User: The target is a DUF86 domain-containing protein, with this sequence: MVSVEKITDKFSQLDEFLLILKGMQSTPLEAFLGDKILIGSAKYYLQVSIECCLDIANHIIAAETFRAPRDYADSFKVLEEHAILNADQGIKLRQMAKFRNRLVHLYGEIDDAYLYEFVSKDLQDILDFKKVIAAKFLTPPEASSNESPQRR

The starting binder is this nanobody: EVQLVESGGGLVKPGGSLRLSCAASGRTSRIKLMAWFRQAPGKEREFVSAISGAGYARYADSVKGRFTISRDNAKNSLYLQMNSLRAEDTAVYYCAATYDYGSPRREELYEYWGQGTLVTVSS

Folding the sequences together gives this model.
């Protein structure tokens, strides 16, 4: 059984991390590139934000007894196979999992300007994931039958 | 998903200029990085230049100051202005694209590739 408490706890953690990342959006690119502490913080909070999404996906996979994913990106493919994510979200989130793997590798393979671009432009992909999961697992069935998806 | 078609290759004398174009079609709105790679006969394919949607460009050392990458997001097009061309620039030039922000120099980052356009620099 999918645990509402477990998902809600991960959402609370994720909301905290996203607030910090969104705060960095007000920093101009030049200032961001000159601040090694801020760069390190962006890498860390992106990593743990993406890990929250992976933890939620893997909790659902286990609770619903879906097929075991082969790697982190495959966790989001499993959710797509079961129509929890649409094809577009599946692509975005699998690519986000690959990005998370680059954040943890020793080769320093992420360009700092591209890191800034992710923080500036792509946090919405995480917010969209939260919205889909909340609608499918946190909304009571009777309440969802009376609401238009487009109202919110 | 994404289709990439290069154009603008041809024969040019050393010191000359050439402008390559790459038209992207399909699911282009989420492309994060576009790049040019090149492959000379008998050699491995190598990085030339990459650019993000916000215009952050990177260049191989061998082309810095001579080549300029640009991107028109409204037209879903990528360009490479090549100036001061040299014989060693002779290669097939490939357009590449990815939905991912990784190392722009790594070939493995790019999921979508064009067929290539030949540039020959010769007297």
């Amino acid at each position: 059984m999918v645990s509402v408490e477990k998902i809600t706890d991960k959402f609370s953690q994720l909301d905290e991390f996203l607030l910090i990342l969104k705060g960095m959006q007000s920093t101009p690119l030049e200032a961001f590139l000159g601040d090694k502490i801020l760069i390190g913080s962006a890498k860390y909070y992106l990593q743990v934000s993406i890990e929250c999404c992976l933890d939620i996906a893997n909790h659902i996979i286990a609770a619903e007894t879906f097929r075991a994913p082969r790697d982190y990106a495959d966790s989001f493919k499993v959710l797509e196979e079961h129509a929890i994510l649409n094809a577009d979200q599946g692509i975005k989130l699998r690519q986000m999992a690959k990005f998370r793997n680059r954040l943890v590798h020793l080769y320093g393979e992420i360009d700092d300007a591209y890191l800034y671009e992710f923080v500036s432009k792509d946090l919405q992909d995480i917010l969209d994931f939260k919205k889909v999961i909340a609608a499918k697992f946190l909304t009571p069935p009777e309440a969802s039958s009376n609401e238009s998806p487009q109202r919110r | 998903e994404v289709q990439l078609v290069e154009s603008g290759g041809g024969l040019v004398k050393p010191g000359g200029s050439l402008r390559l174009s790459c038209a992207a079609s399909g699911r282009t709105s989420r492309i994060k990085l576009m790049a040019w790679f090149r492959q000379a006969p008998g050699k491995e394919r190598e990085f030339v230049s990459a650019i993000s949607g916000a215009g952050y460009a990177r260049y191989a050392d061998s082309v810095k100051g001579r080549f300029t990458i640009s991107r028109d997001n409204a037209k879903n097009s990528l360009y490479l202005q090549m100036n001061s061309l040299r014989a060693e620039d002779t290669a097939v030039y490939y357009c590449a694209a990815t939905y991912d922000y990784g190392s722009p120099r790594r070939e493995e980052l790019y999921e979508y590739w064009g067929q290539g356009t030949l540039v020959t620099v010769s007297s």

Expert: All the structures here are modelled, so every effect on binding is a prediction rather than a measurement.

User: What does S103N do in the binder's CDR3?

Expert: The modelled interaction gets stronger, and S103N enters the running best. Both residues make a backbone-to-backbone hydrogen bond with target E109. Serine adds another hydrogen bond to E109, whereas asparagine rests against it, so the larger amide may fit this target loop more closely.

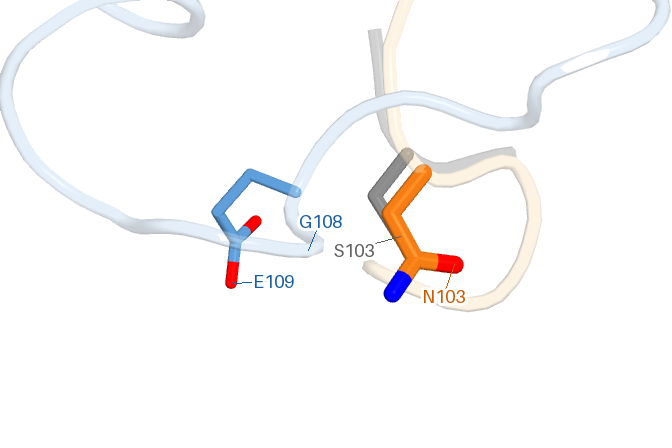
S103N is shown with the old side chain in gray, the new one in orange, and target G108 and E109 in blue. Each close-up shows one of several predicted models, with close polar atoms joined by dashes; the text goes by what most predictions agree on, which may be fewer bonds.

User: What about Y101N, in the same loop?

Expert: The predicted interaction becomes much weaker, so Y101 stays. The tyrosine lies against target F99, Y114, E117 and F118 and hydrogen-bonds to E117 and D122. With asparagine, the binder has no reliable placement, probably because a small polar group cannot cover this largely aromatic patch.

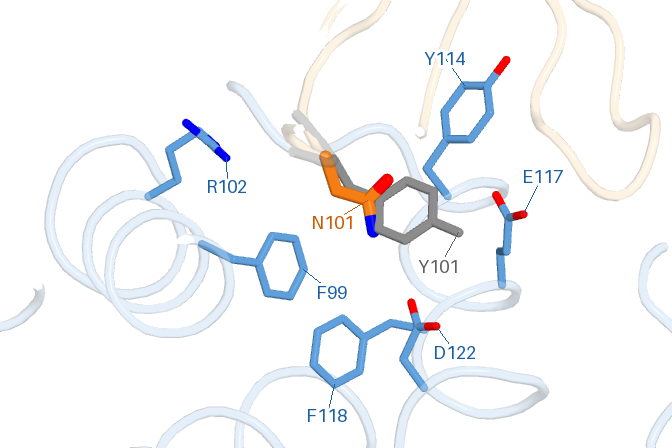
Y101N is shown with target F99, R102, Y114, E117, F118 and D122.

User: How does R30G in CDR1 fare?

Expert: The modelled interaction is essentially unchanged, and the running best keeps R30. Arginine forms a salt bridge with target D88 but also lies against the positively charged K92. Glycine makes no lasting contact, so losing an attraction and a repulsion together may roughly cancel out.

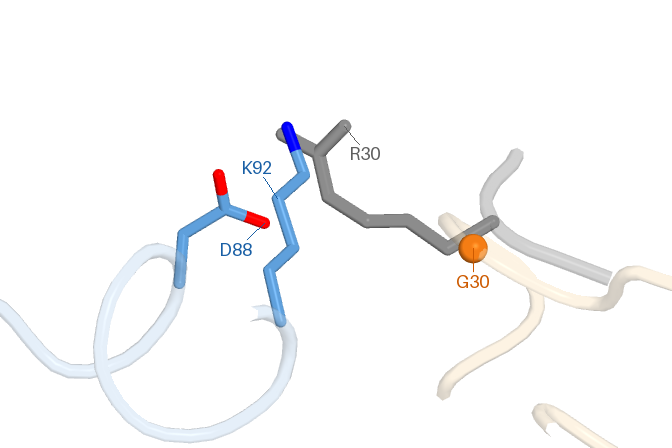
R30G is shown with target D88 and K92.

User: And D100S in CDR3?

Expert: This change strengthens the modelled interaction and is carried forward. Aspartate's salt bridge with target R102 gives way to a serine hydrogen bond, and serine also touches target Q95. The backbone of binder Y101 gains a hydrogen bond to R102 as well, suggesting that the smaller residue lets the loop settle more snugly.

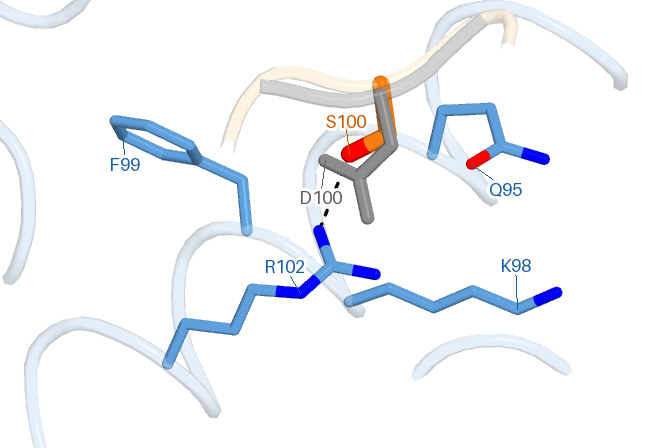
D100S is shown with target Q95, K98, F99 and R102.

User: What happens back at binder position 103 with N103V?

Expert: The computed interaction gets weaker, so N103 remains. Valine preserves the backbone pairing and packing with target E109, but loses asparagine's hydrogen bond to the backbone of target G108. Its lack of a polar group likely explains the cost.

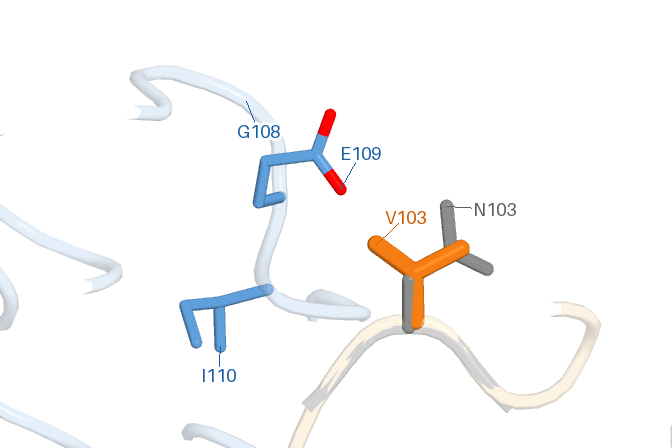
N103V is shown with target G108, E109 and I110.

User: What does the neighbouring change G102L do?

Expert: It greatly weakens the modelled interaction and is dropped. Binder G102 only grazes target R102, E109, I110, D111 and Y114, yet leucine leaves no dependable bound structure. There may be little room for a side chain, or CDR3 may need a backbone shape that glycine adopts easily.

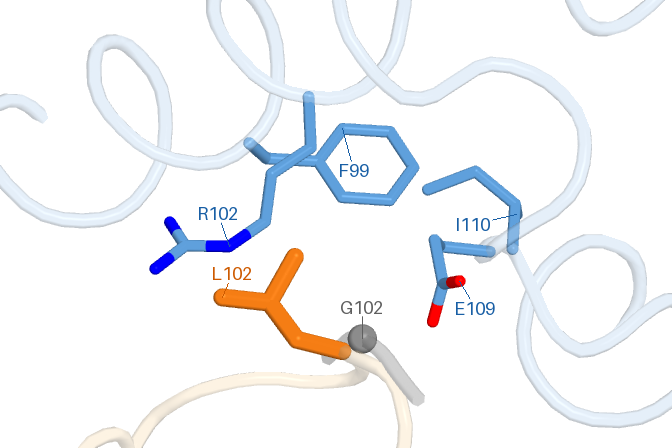
G102L is shown with target F99, R102, E109 and I110.

User: How does the trial of K32Y in CDR1 go?

Expert: The predicted interaction is far weaker, and K32 is retained. Lysine forms a salt bridge with target D122, while the tyrosine variant cannot be placed with confidence. Either the lost charge or the bulky ring could be responsible.

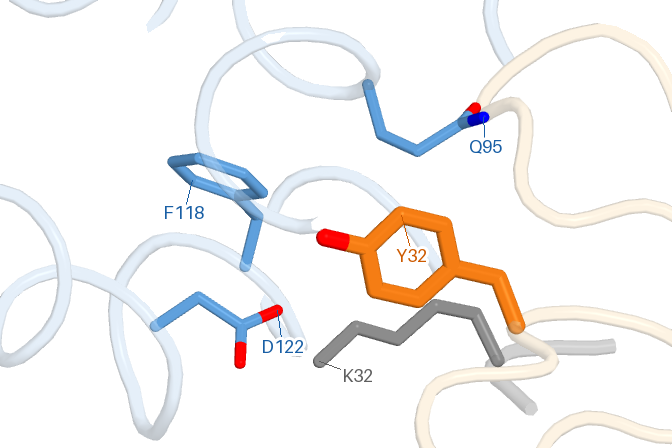
K32Y is shown with target Q95, F118 and D122.

User: What about G102I in CDR3?

Expert: The modelled interaction gets much weaker, so glycine stays. Its light contact with the target loop around E109 gives way to an uncertain binding arrangement. Isoleucine branches next to the backbone and, like leucine, may crowd the site or distort CDR3.

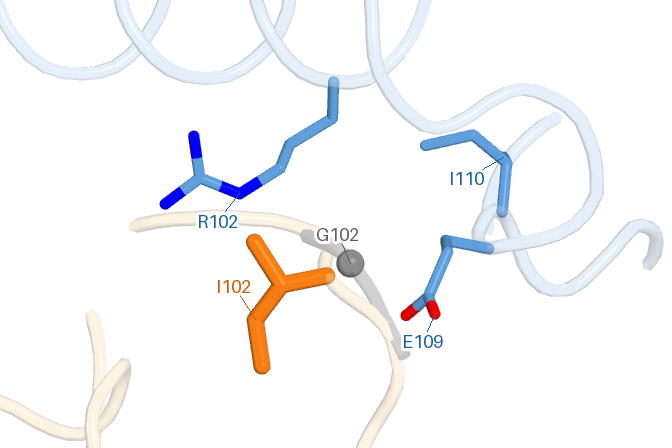
G102I is shown with target R102, E109 and I110.

User: And Y99F, also in CDR3?

Expert: Predicted strength stays about level, and the running best keeps Y99. Either ring sits against target I91 and Q95, suggesting that the hydroxyl adds little. Binder R30 loses its packing against target K92 without an evident penalty.

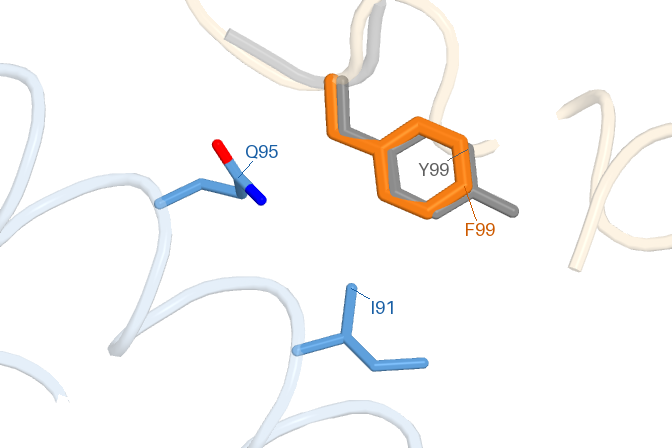
Y99F is shown with target I91 and Q95.

User: What comes of G102M?

Expert: The computed interaction is far weaker, and the change is set aside. Where glycine brushes the target, methionine yields no trustworthy complex. Since even a flexible, unbranched chain is poorly tolerated, bulk or the loss of glycine's backbone freedom seems a likelier cause than branching.

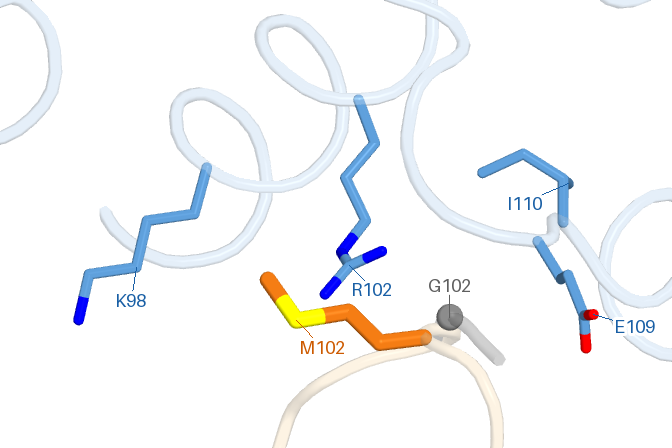
G102M is shown with target K98, R102, E109 and I110.

User: How does A50M in CDR2 turn out?

Expert: The modelled interaction weakens sharply, so A50 remains. Alanine only just reaches target Y114, and with methionine the binder's placement becomes uncertain. That slight contact does not explain the loss, though a longer chain might disturb nearby binder residues that meet Y114.

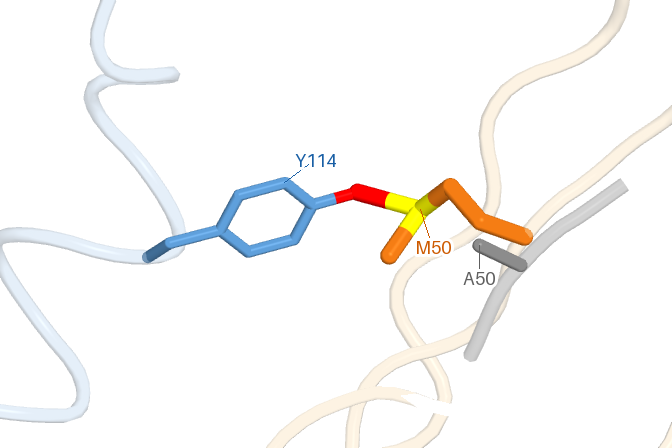
A50M is shown with target Y114.

User: What does R58K do in that loop?

Expert: It makes the predicted interaction weaker, and R58 stays. Both residues form a salt bridge with target D111, and lysine also packs against it, so the contacts offer no clear cause. Arginine's broad, flat charged group may pair better with the carboxylate.

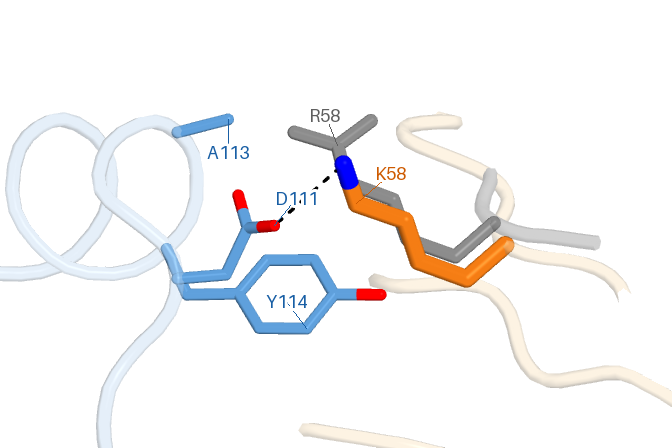
R58K is shown with target D111, A113 and Y114.

User: And P104T in CDR3?

Expert: The modelled interaction gets weaker, so proline is kept. Threonine still meets target Y114, but other contacts disappear: binder Y56 against target E117, binder R106 against target E109, and the hydrogen bond from binder Y101 to target D122. Proline's rigid ring may hold the loop in a shape that supports the wider interface.

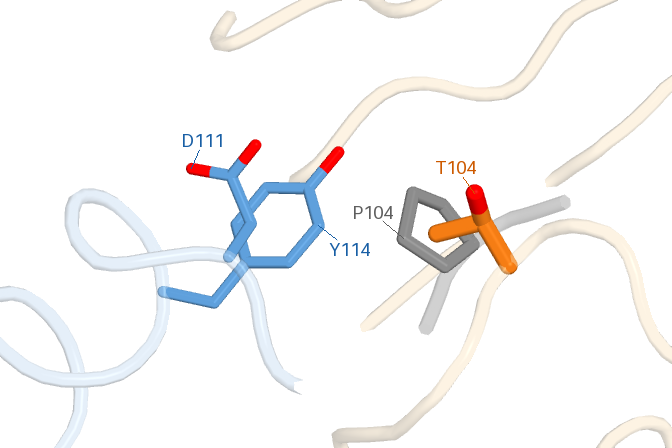
P104T is shown with target D111 and Y114.

User: What about G53P in CDR2?

Expert: The computed interaction holds roughly steady, and G53 stays in the running best. Both residues only skim target E117. Binder Y101 loses its hydrogen bond to target D122, and binder R106 loses its packing and salt bridge with target E109. The contacts do not explain why these losses cost so little.

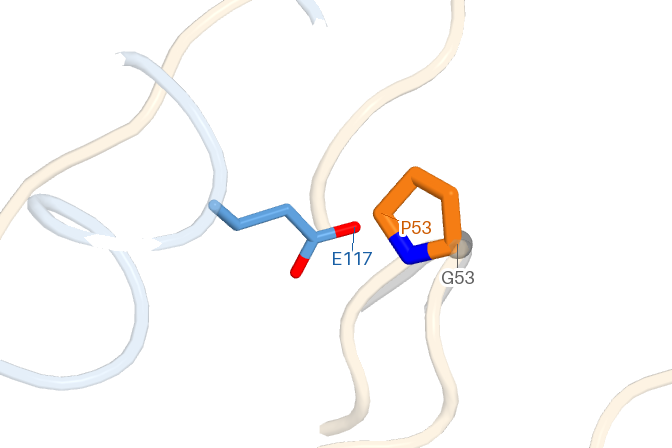
G53P is shown with target E117.

User: How does R30L in CDR1 fare?

Expert: The modelled interaction gets much stronger, and R30L joins the running best. Arginine pairs with target D88 and touches K92, whereas leucine packs against both I91 and K92. Binder R27 takes over the D88 salt bridge and also contacts I91. Leucine probably removes a positive charge beside K92 while supplying nonpolar contact that glycine cannot.

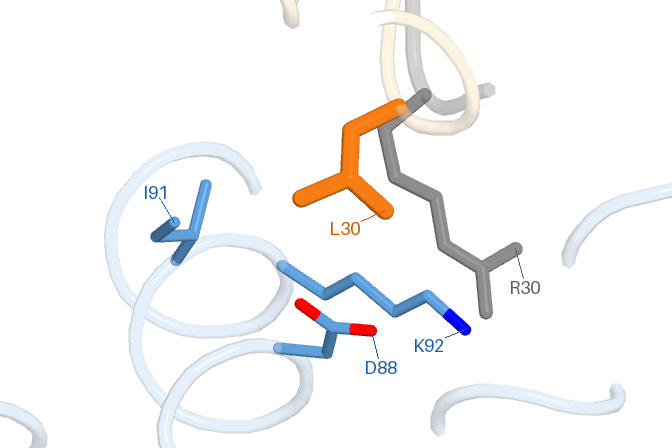
R30L is shown with target D88, I91 and K92.

User: What happens with Y101I in CDR3?

Expert: The predicted interaction weakens, so Y101 is retained. Isoleucine keeps the packing against target F99, Y114 and F118 and the backbone hydrogen bond to target R102. It loses the packing against E117 and the hydrogen bonds to E117 and D122, while binder Y56 loses contact with target Y116. The milder loss than with asparagine suggests that nonpolar bulk does part of tyrosine's job, with its reach and hydroxyl adding more.

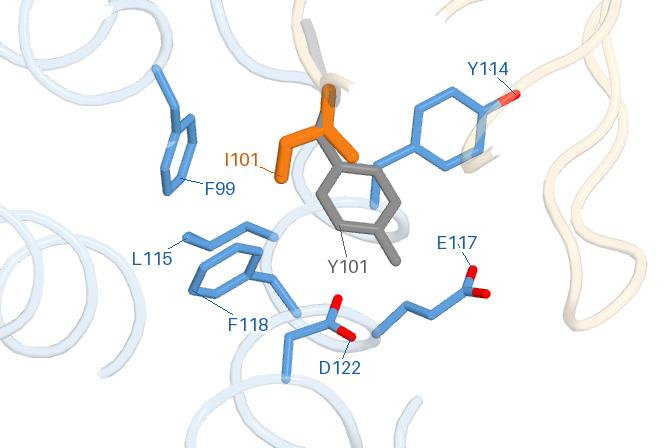
Y101I is shown with target F99, Y114, L115, E117, F118 and D122.

User: Which design is best overall?

Expert: The nanobody carrying R30L+D100S+S103N, whose modelled interaction is much stronger than that of the starting design.

Its sequence is: EVQLVESGGGLVKPGGSLRLSCAASGRTSLIKLMAWFRQAPGKEREFVSAISGAGYARYADSVKGRFTISRDNAKNSLYLQMNSLRAEDTAVYYCAATYSYGNPRREELYEYWGQGTLVTVSS

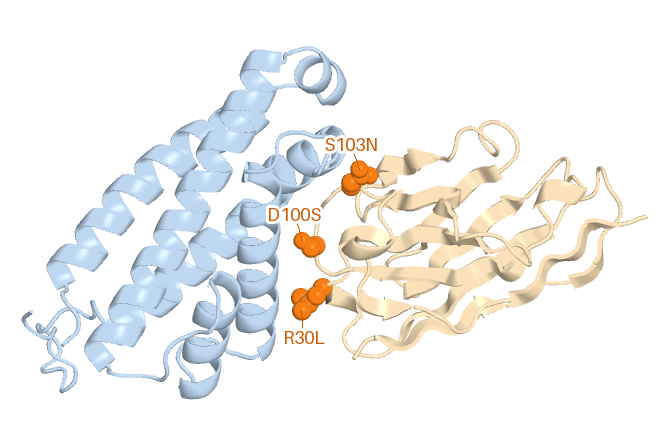
The whole final complex is shown with the target in pale blue, the binder in pale orange and the side chains of R30L+D100S+S103N as orange spheres.

User: What does this target want from a binder?

Expert: The predictions favor covering the helical surface around target Y114 and E117. Binder Y101 supplies a ring for the aromatic patch and a hydroxyl for the neighbouring acids. Binder L33, S52, Y56 and P104 also meet Y114, while S52 and the backbone of G53 and A54 hydrogen-bond to E117.

Around this core, they favor positive side chains facing acidic ones: binder R27, K32, R58 and R106 pair with target D88, D122, D111 and E109, respectively. Binder position 30 does best with nonpolar leucine beside target I91 and K92, position 100 with small, polar serine beside target R102, and position 103 with an amide that reaches the backbone of target G108. Either tyrosine or phenylalanine serves at binder position 99.

In the binder, the predictions argue against adding bulk at A50 or G102, replacing Y101 with a smaller residue, putting valine at 103, or trading K32 for tyrosine, R58 for lysine or P104 for threonine.